# Mutating a minibinder against a GntR family regulator

The target was a GntR family transcriptional regulator from Planctomycetota, possibly just one domain of it. Every structure described here, and every gain, loss or tie, is a computational estimate, with nothing measured.

Target sequence: MYLHLDHQSGEPIYRQIVEQIKFKIACGQLVPADRLPSIRELAGQLKVNPRTVVQAYDELQSGGLVVCKQGQGVFITDNHGAMPAGLRRKAIEDLIKRTLAETSRLGADVSEVRRIFEEVAKEMGAGK

Starting binder: SRAAFNAILLMMQFFVMVLEGATDEEAEEEARSLRRAFRRNGLSPEATRVMERLIRTARELAQ

Computed backbone of the complex, before any changes:
Amino acid sequence: MYLHLDHQSGEPIYRQIVEQIKFKIACGQLVPADRLPSIRELAGQLKVNPRTVVQAYDELQSGGLVVCKQGQGVFITDNHGAMPAGLRRKAIEDLIKRTLAETSRLGADVSEVRRIFEEVAKEMGAGK
Amino acid sequence: SRAAFNAILLMMQFFVMVLEGATDEEAEEEARSLRRAFRRNGLSPEATRVMERLIRTARELAQ
């Protein structure tokens, strides 16, 4: 599982893990019964302290988004769609900020990005 | 539709991860996960073709 961690942002790393996993659930990339990586696997992949992953998984479990099954691993629950509206909005806002930063490096301005987004969304039938 | 909008958000995240320096191996694994999600979410053939084009474009930019 790939997650982008920003060590310069001032937001705690465990919080970034939680929010990006919530985003994948909200968008249907992770669905009920999907297995998350073990604490050791994810810590190794992200090059973070395993304690940071424990904290992230504990928060996800406290929020009812995952369940730890002894000897089997950590799994996405059926409690999708219970995500508070403020958390979903923040996740989308953060993604848009990162997108604008990267497209600016490609030489695109905000008006161009907006126009391209609307064109792609129309091609895909979003919002219809 | 919600499915098409969610797919766009996932593609934006994929594009950003590639531009931020994901390895080819990481990008390939994530693309495989996205294709499963798109199929499961019932994207139309037209939307699926757009998504596959965008995945290919993102990976070419990583090279």
């Amino acid at each position: 599982m790939y997650l982008h961690l920003d060590h310069q942002s001032g937001e705690p790393i465990y919080r970034q893990i939680v929010e990006q996993i919530k985003f994948k659930i909200a968008c249907g990339q992770l669905v009920p019964a999907d297995r998350l990586p073990s604490i050791r696997e994810l810590a190794g992949q992200l090059k973070v302290n395993p304690r940071t992953v424990v904290q992230a998984y504990d928060e996800l479990q406290s929020g009812g988004l995952v369940v730890c099954k002894q000897g089997q691993g950590v799994f996405i629950t059926d409690n999708h769609g219970a995500m508070p509206a403020g958390l979903r909005r923040k996740a989308i806002e953060d993604l848009i900020k990162r997108t604008l930063a990267e497209t600016s490096r490609l030489g695109a301005d905000v008006s161009e990005v907006r126009r391209i987004f609307e064109e792609v969304a129309k091609e895909m039938g979003a919002g219809k | 539709s919600r499915a098409a909008f969610n797919a766009i958000l996932l593609m934006m995240q994929f594009f950003v991860m590639v531009l931020e320096g994901a390895t080819d191996e990481e990008a390939e694994e994530e693309a495989r996960s996205l294709r499963r999600a798109f199929r499961r979410n019932g994207l139309s053939p037209e939307a699926t073709r757009v998504m596959e084009r965008l995945i290919r474009t993102a990976r070419e930019l990583a090279q």

The binder was a helical protein of 63 residues. Its first helix laid I8, L9, M12 and V16 against a largely hydrophobic target surface that included F23, C27, I92, L95, T99 and F117. The second helix ran past target K24 and Q29, and the third met target E123 and M124. Each variant carried one mutation and was compared with the incumbent, the best design up to that point.

## 1. M12F

Binder M12, in the first helix, lay against target L95, T99 and F117. In the calculations, M12F appeared to compromise binding. The phenylalanine kept L95 and F117 but lost T99, suggesting that flexible methionine fitted this space better than a rigid ring. The starting design remained the incumbent.

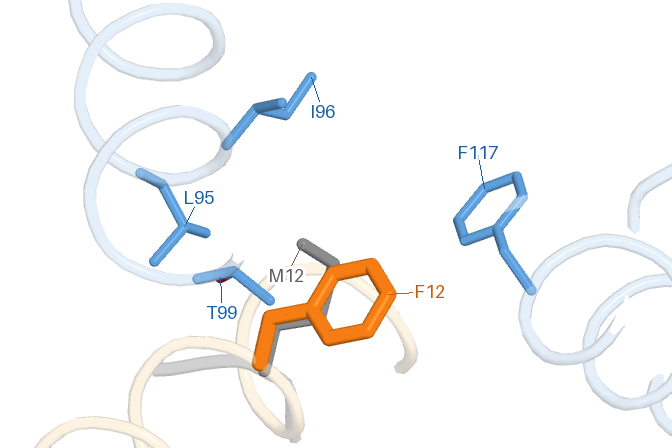
M12F beside target L95, I96, T99 and F117, with the old side chain gray, the new one orange and target residues blue. The close-ups each come from a single predicted structure, whose polar contacts are dashed; some don't hold up in repeat predictions, and the text doesn't count them.

## 2. E20R

At the end of the first helix, binder E20 hydrogen-bonded to target H4 and formed a salt bridge with R98, but also sat near the like-charged E102. With E20R, the modelled complex seemed more tightly bound. Arginine still touched H4 and reversed the charge relationships, pairing with E102 while lying near R98. E102 may simply have been the better-placed partner. This variant became the incumbent.

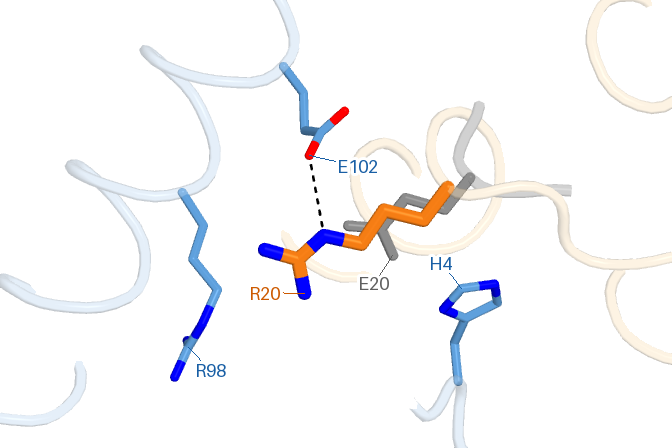
E20R with target H4, R98 and E102.

## 3. L9A

Binder L9 reached from the first helix to target C27, I92 and L95. Against the incumbent, L9A was predicted to make a far poorer binder, and it was dropped. No reliable bound arrangement emerged, so the alanine's contacts could not be read. Trimming leucine to a methyl group probably left a hydrophobic hollow unfilled.

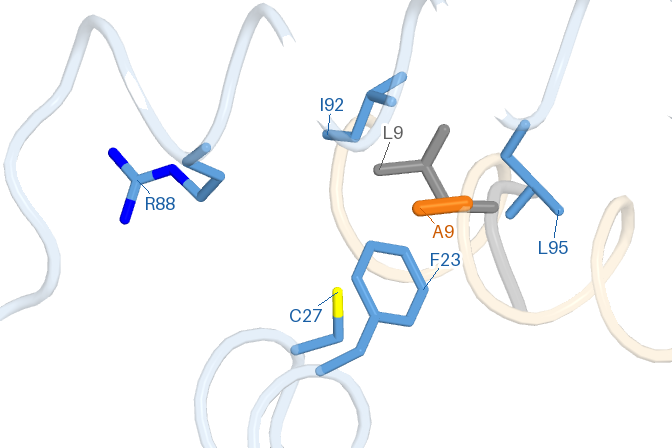
L9A with target F23, C27, R88, I92 and L95.

## 4. N6W

Binder N6, early in the first helix, touched target C27 and hydrogen-bonded to R88. All told, the N6W variant was expected to bind more weakly, and it was not kept. Tryptophan touched both residues but made no hydrogen bond, and binder R20 lost its packing against target R98. The added bulk apparently did not repay the lost polar interaction.

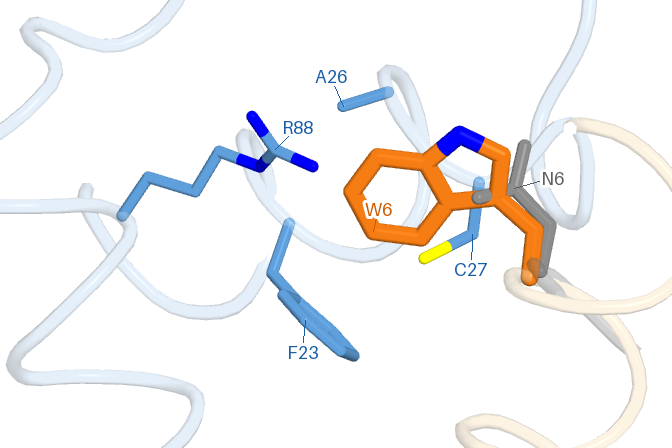
N6W with target F23, A26, C27 and R88.

## 5. F5Y

Binder F5, also in the first helix, only grazed target A126. The prediction for F5Y was probably no real difference in affinity, so the incumbent stood. Tyrosine found no lasting partner, and binder R20 again slipped from target R98. The extra hydroxyl seemed to have little to offer at this edge.

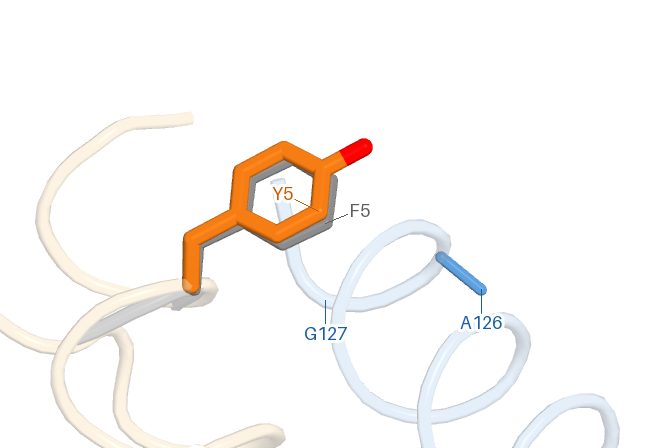
F5Y with target A126 and G127.

## 6. A22R

Binder A22, in the loop after the first helix, had no persistent target contact in the incumbent. In the model, A22R appeared to weaken binding, and it was set aside. Arginine found no partner either. Binder Q13 gained a hydrogen bond to target K24, but binder L19 lost target L106 and binder R20 drew away from target R98. The cost may have been indirect, through a shift in the neighbouring helix end.

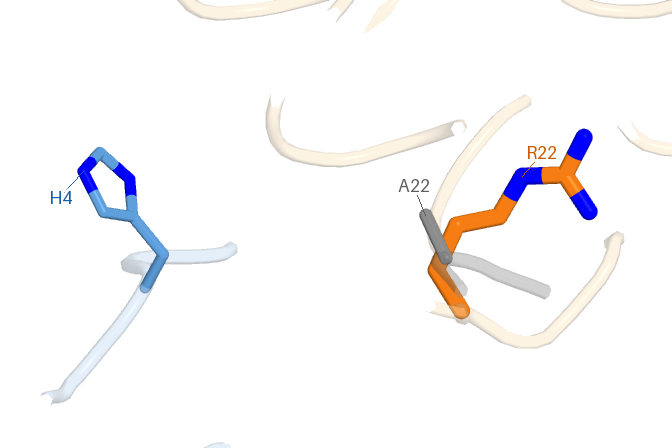
A22R with target H4.

## 7. F5R

This variant returned to binder F5 and its glancing contact with target A126. With F5R, the computed complex seemed far more loosely bound, and the mutation was discarded. The model could not settle on a dependable placement. So faint an original contact does not explain the loss. Since tyrosine was tolerated, the ring may have supported local packing, or a positive charge may have been unwelcome near target R88.

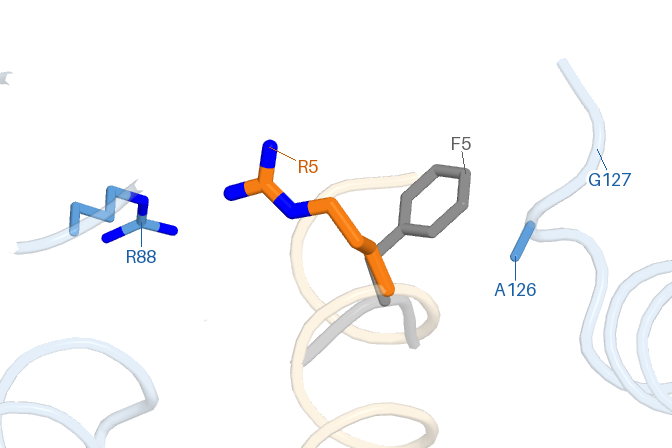
F5R with target R88, A126 and G127.

## 8. A37F

Binder A37, in the second helix, rested against target Q29. A37F was predicted to make a better binder than the incumbent. The ring lay on target G28, where the absence of a side chain plausibly let a flat group approach the backbone. Target M124 also changed partners, gaining binder M11 and losing binder M51, so the benefit may not have been entirely local. The incumbent became E20R/A37F.

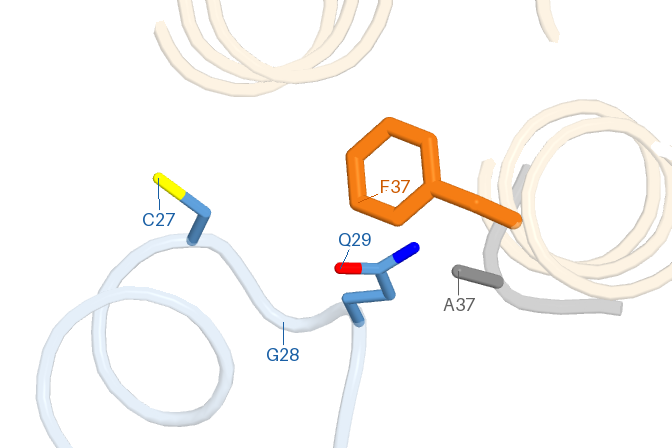
A37F with target C27, G28 and Q29.

## 9. S33G

One helical turn earlier, binder S33 hydrogen-bonded to target Q29. Overall, the S33G variant was computed to bind about as well, and the incumbent stayed. Glycine merely brushed Q29, and hydrogen bonds from binder E30 to target Q29 and from binder R40 to the target G28 backbone also disappeared. These bonds apparently added little, perhaps because water could replace them.

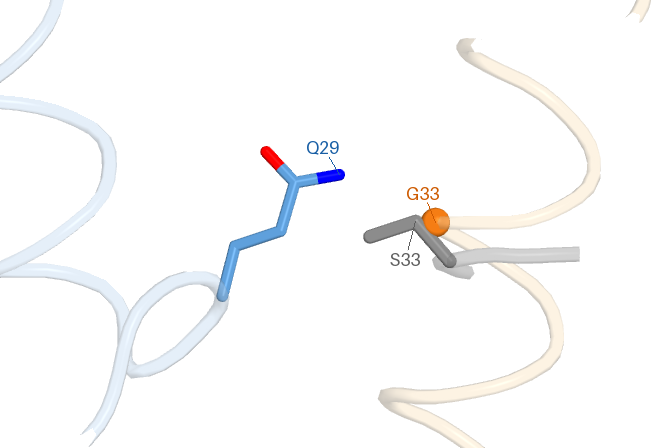
S33G with target Q29.

## 10. F38L

Binder F38, in the second helix, made no sustained contact with the target. The estimate for F38L was probably no change in affinity, and it was not adopted. Leucine also stayed clear of the target. Binder A22 and M51 picked up target Y2 and M124 respectively, while binder M11 and M12 lost target M124 and I96. These small rearrangements may have cancelled out.

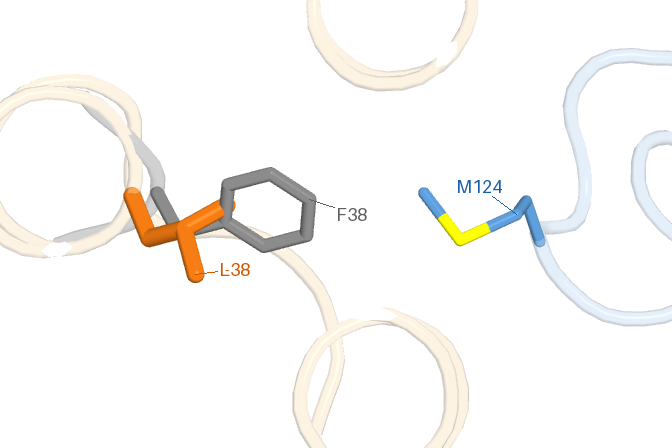
F38L with target M124.

## 11. E30S

From the second helix, binder E30 formed a salt bridge with target K24 and a hydrogen bond with Q29. By computation, E30S appeared neutral, leaving the incumbent in place. Serine gave up both and only skimmed target Y2. Binder V16 gained contact with target E102, while binder R40 lost its bond to the target G28 backbone. As with S33G, the polar links around Q29 looked dispensable.

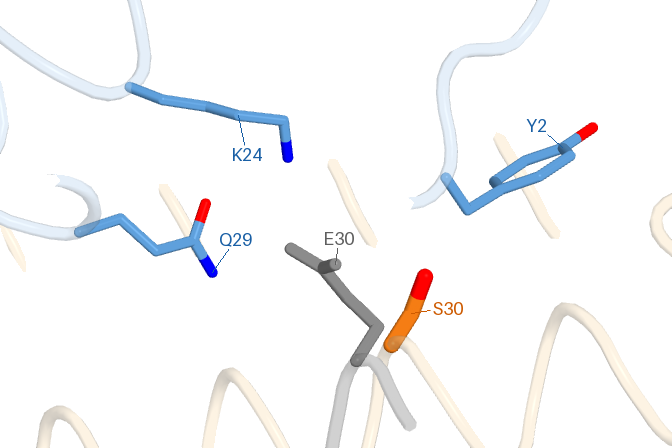
E30S with target Y2, K24 and Q29.

## 12. M11V

Binder M11, in the first helix, leaned on target M124. With M11V, the predicted complex seemed much more loosely bound, and the variant was rejected. Valine still touched M124, and binder L34 gained contact with target Q29, so the contacts did not account for the drop. Valine is shorter, branches close to the backbone and favors helices less, any of which could have disturbed the packing.

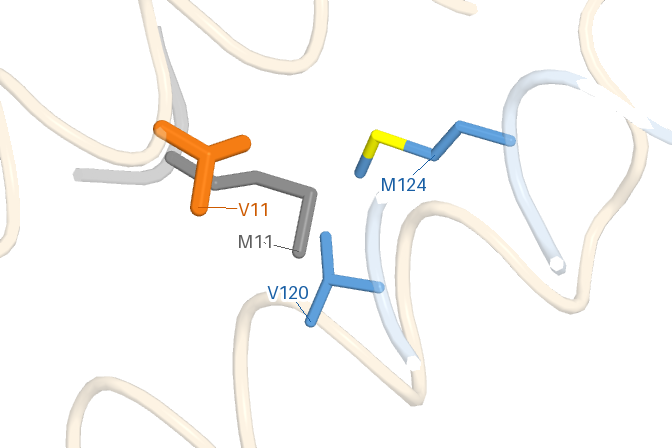
M11V with target V120 and M124.

## 13. A47Y

Binder A47 met target M124 from the third helix. A47Y was predicted to leave the binder far poorer than the incumbent, and it went no further. Tyrosine kept M124 and binder L34 gained target Q29, but binder I8 lost target A121 and binder M12 lost target T99. The large ring may have acted as a wedge, easing the first helix out of its seat.

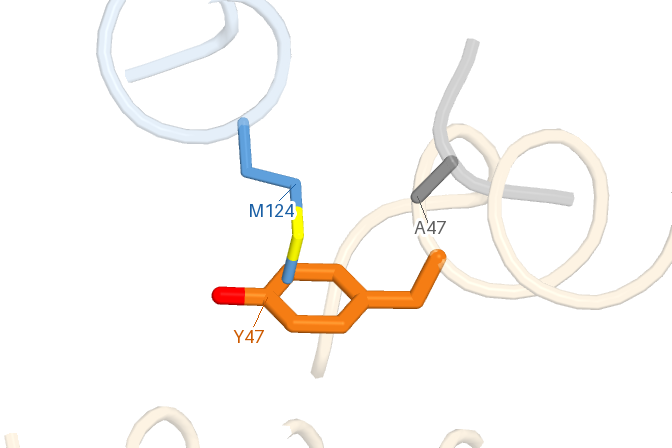
A47Y with target M124.

## 14. M17P

Binder M17, late in the first helix, lay against target Y2. On balance, the M17P variant was expected to bind far more weakly, and it was discarded. No trustworthy complex was obtained. Proline lacks the amide hydrogen needed within a helix, so it probably distorted the main binding helix. This said little about the value of the Y2 contact itself.

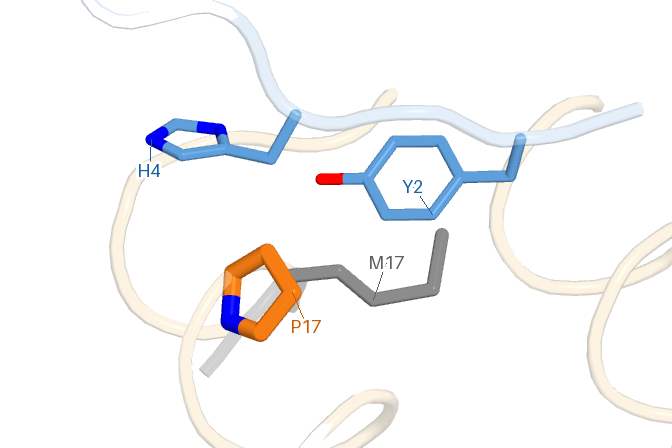
M17P with target Y2 and H4.

## 15. L19M

Near the end of the first helix, binder L19 touched target E102 and L106. The prediction for L19M was a probable gain in affinity. Methionine retained both partners, and binder F15, one turn away, now reached them too. The unbranched side chain may have given that ring room to settle against the target. E20R/A37F/L19M became the incumbent.

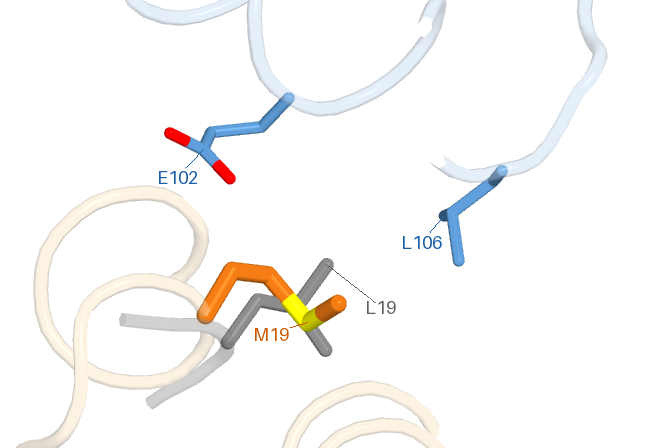
L19M with target E102 and L106.

## 16. E46N

Binder E46, in the third helix, had only marginal contact with target E123. In the calculations, E46N appeared neutral, and it was not carried forward. Asparagine removed a negative charge and hydrogen-bonded to the E123 backbone. At this peripheral position, the new bond may have been worth little more than the bonds to water it replaced.

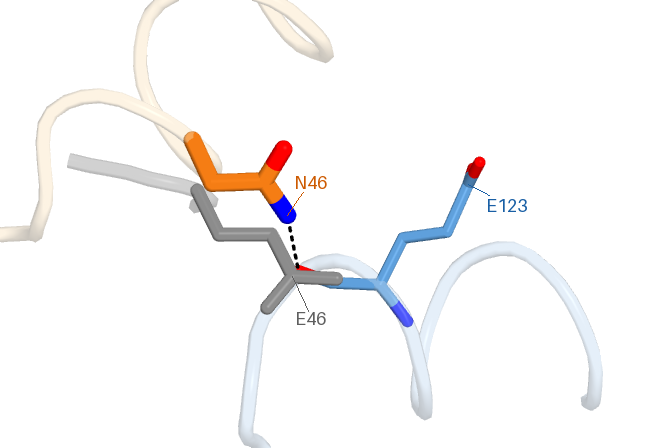
E46N with target E123.

## 17. V50T

Binder V50, a turn further along, sat against target E123 and M124. With V50T, the modelled complex seemed about as tightly bound, so the incumbent held. The similarly shaped threonine kept both contacts and added a hydrogen bond to E123, which binder E46 now also touched. The cost of partly burying a hydroxyl may have offset that bond.

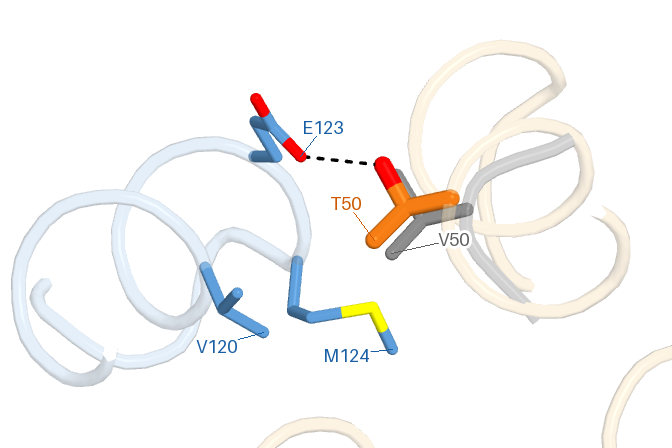
V50T with target V120, E123 and M124.

## 18. L9E

In the incumbent, binder L9 nestled among target F23, C27, I92 and L95. L9E was predicted to make a far poorer binder, and it was rejected. The model produced no convincing bound structure. Burying a carboxylate among nonpolar groups is costly, and together with L9A this suggested that the site needed both bulk and hydrophobicity.

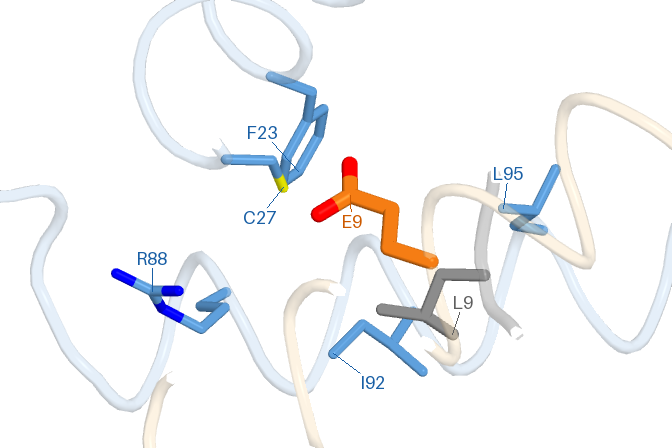
L9E with target F23, C27, R88, I92 and L95.

## The resulting design

The best design overall was L19M/E20R/A37F. It was predicted to bind far better than the starting design, and its interface was modelled with confidence.

Final binder: SRAAFNAILLMMQFFVMVMRGATDEEAEEEARSLRRFFRRNGLSPEATRVMERLIRTARELAQ

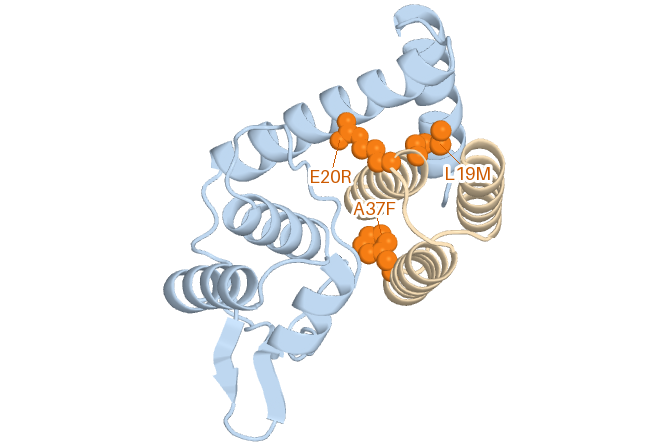
The whole final complex, with the target pale blue, the binder pale orange and side chains that differ from the start as orange spheres.

## What this target wants from a binder

The predictions favored an unbroken first helix carrying the hydrophobic center of the interface. That meant a leucine-like side chain at binder position 9, among target F23, C27, I92 and L95. Methionine was preferred over valine at 11, beside target M124, over phenylalanine at 12, beside target L95 and T99, and over leucine at 19, beside target E102 and L106.

Around that center, they favored arginine at binder position 20 to pair with target E102, an aromatic ring at 37 over target G28, a small hydrogen-bonding residue at 6 near target R88, and a small side chain at 47 against target M124. Binder positions 30, 33, 38, 46 and 50 tolerated the substitutions tried, and adding or removing hydrogen bonds among them changed little.

The changes to avoid, by these predictions, were shrinking or charging binder position 9, putting proline in the first helix, and adding large rings at 6, 12 or 47. Arginine was also disfavored at 5, where either aromatic residue served, and at 22, although neither position had much direct contact with the target.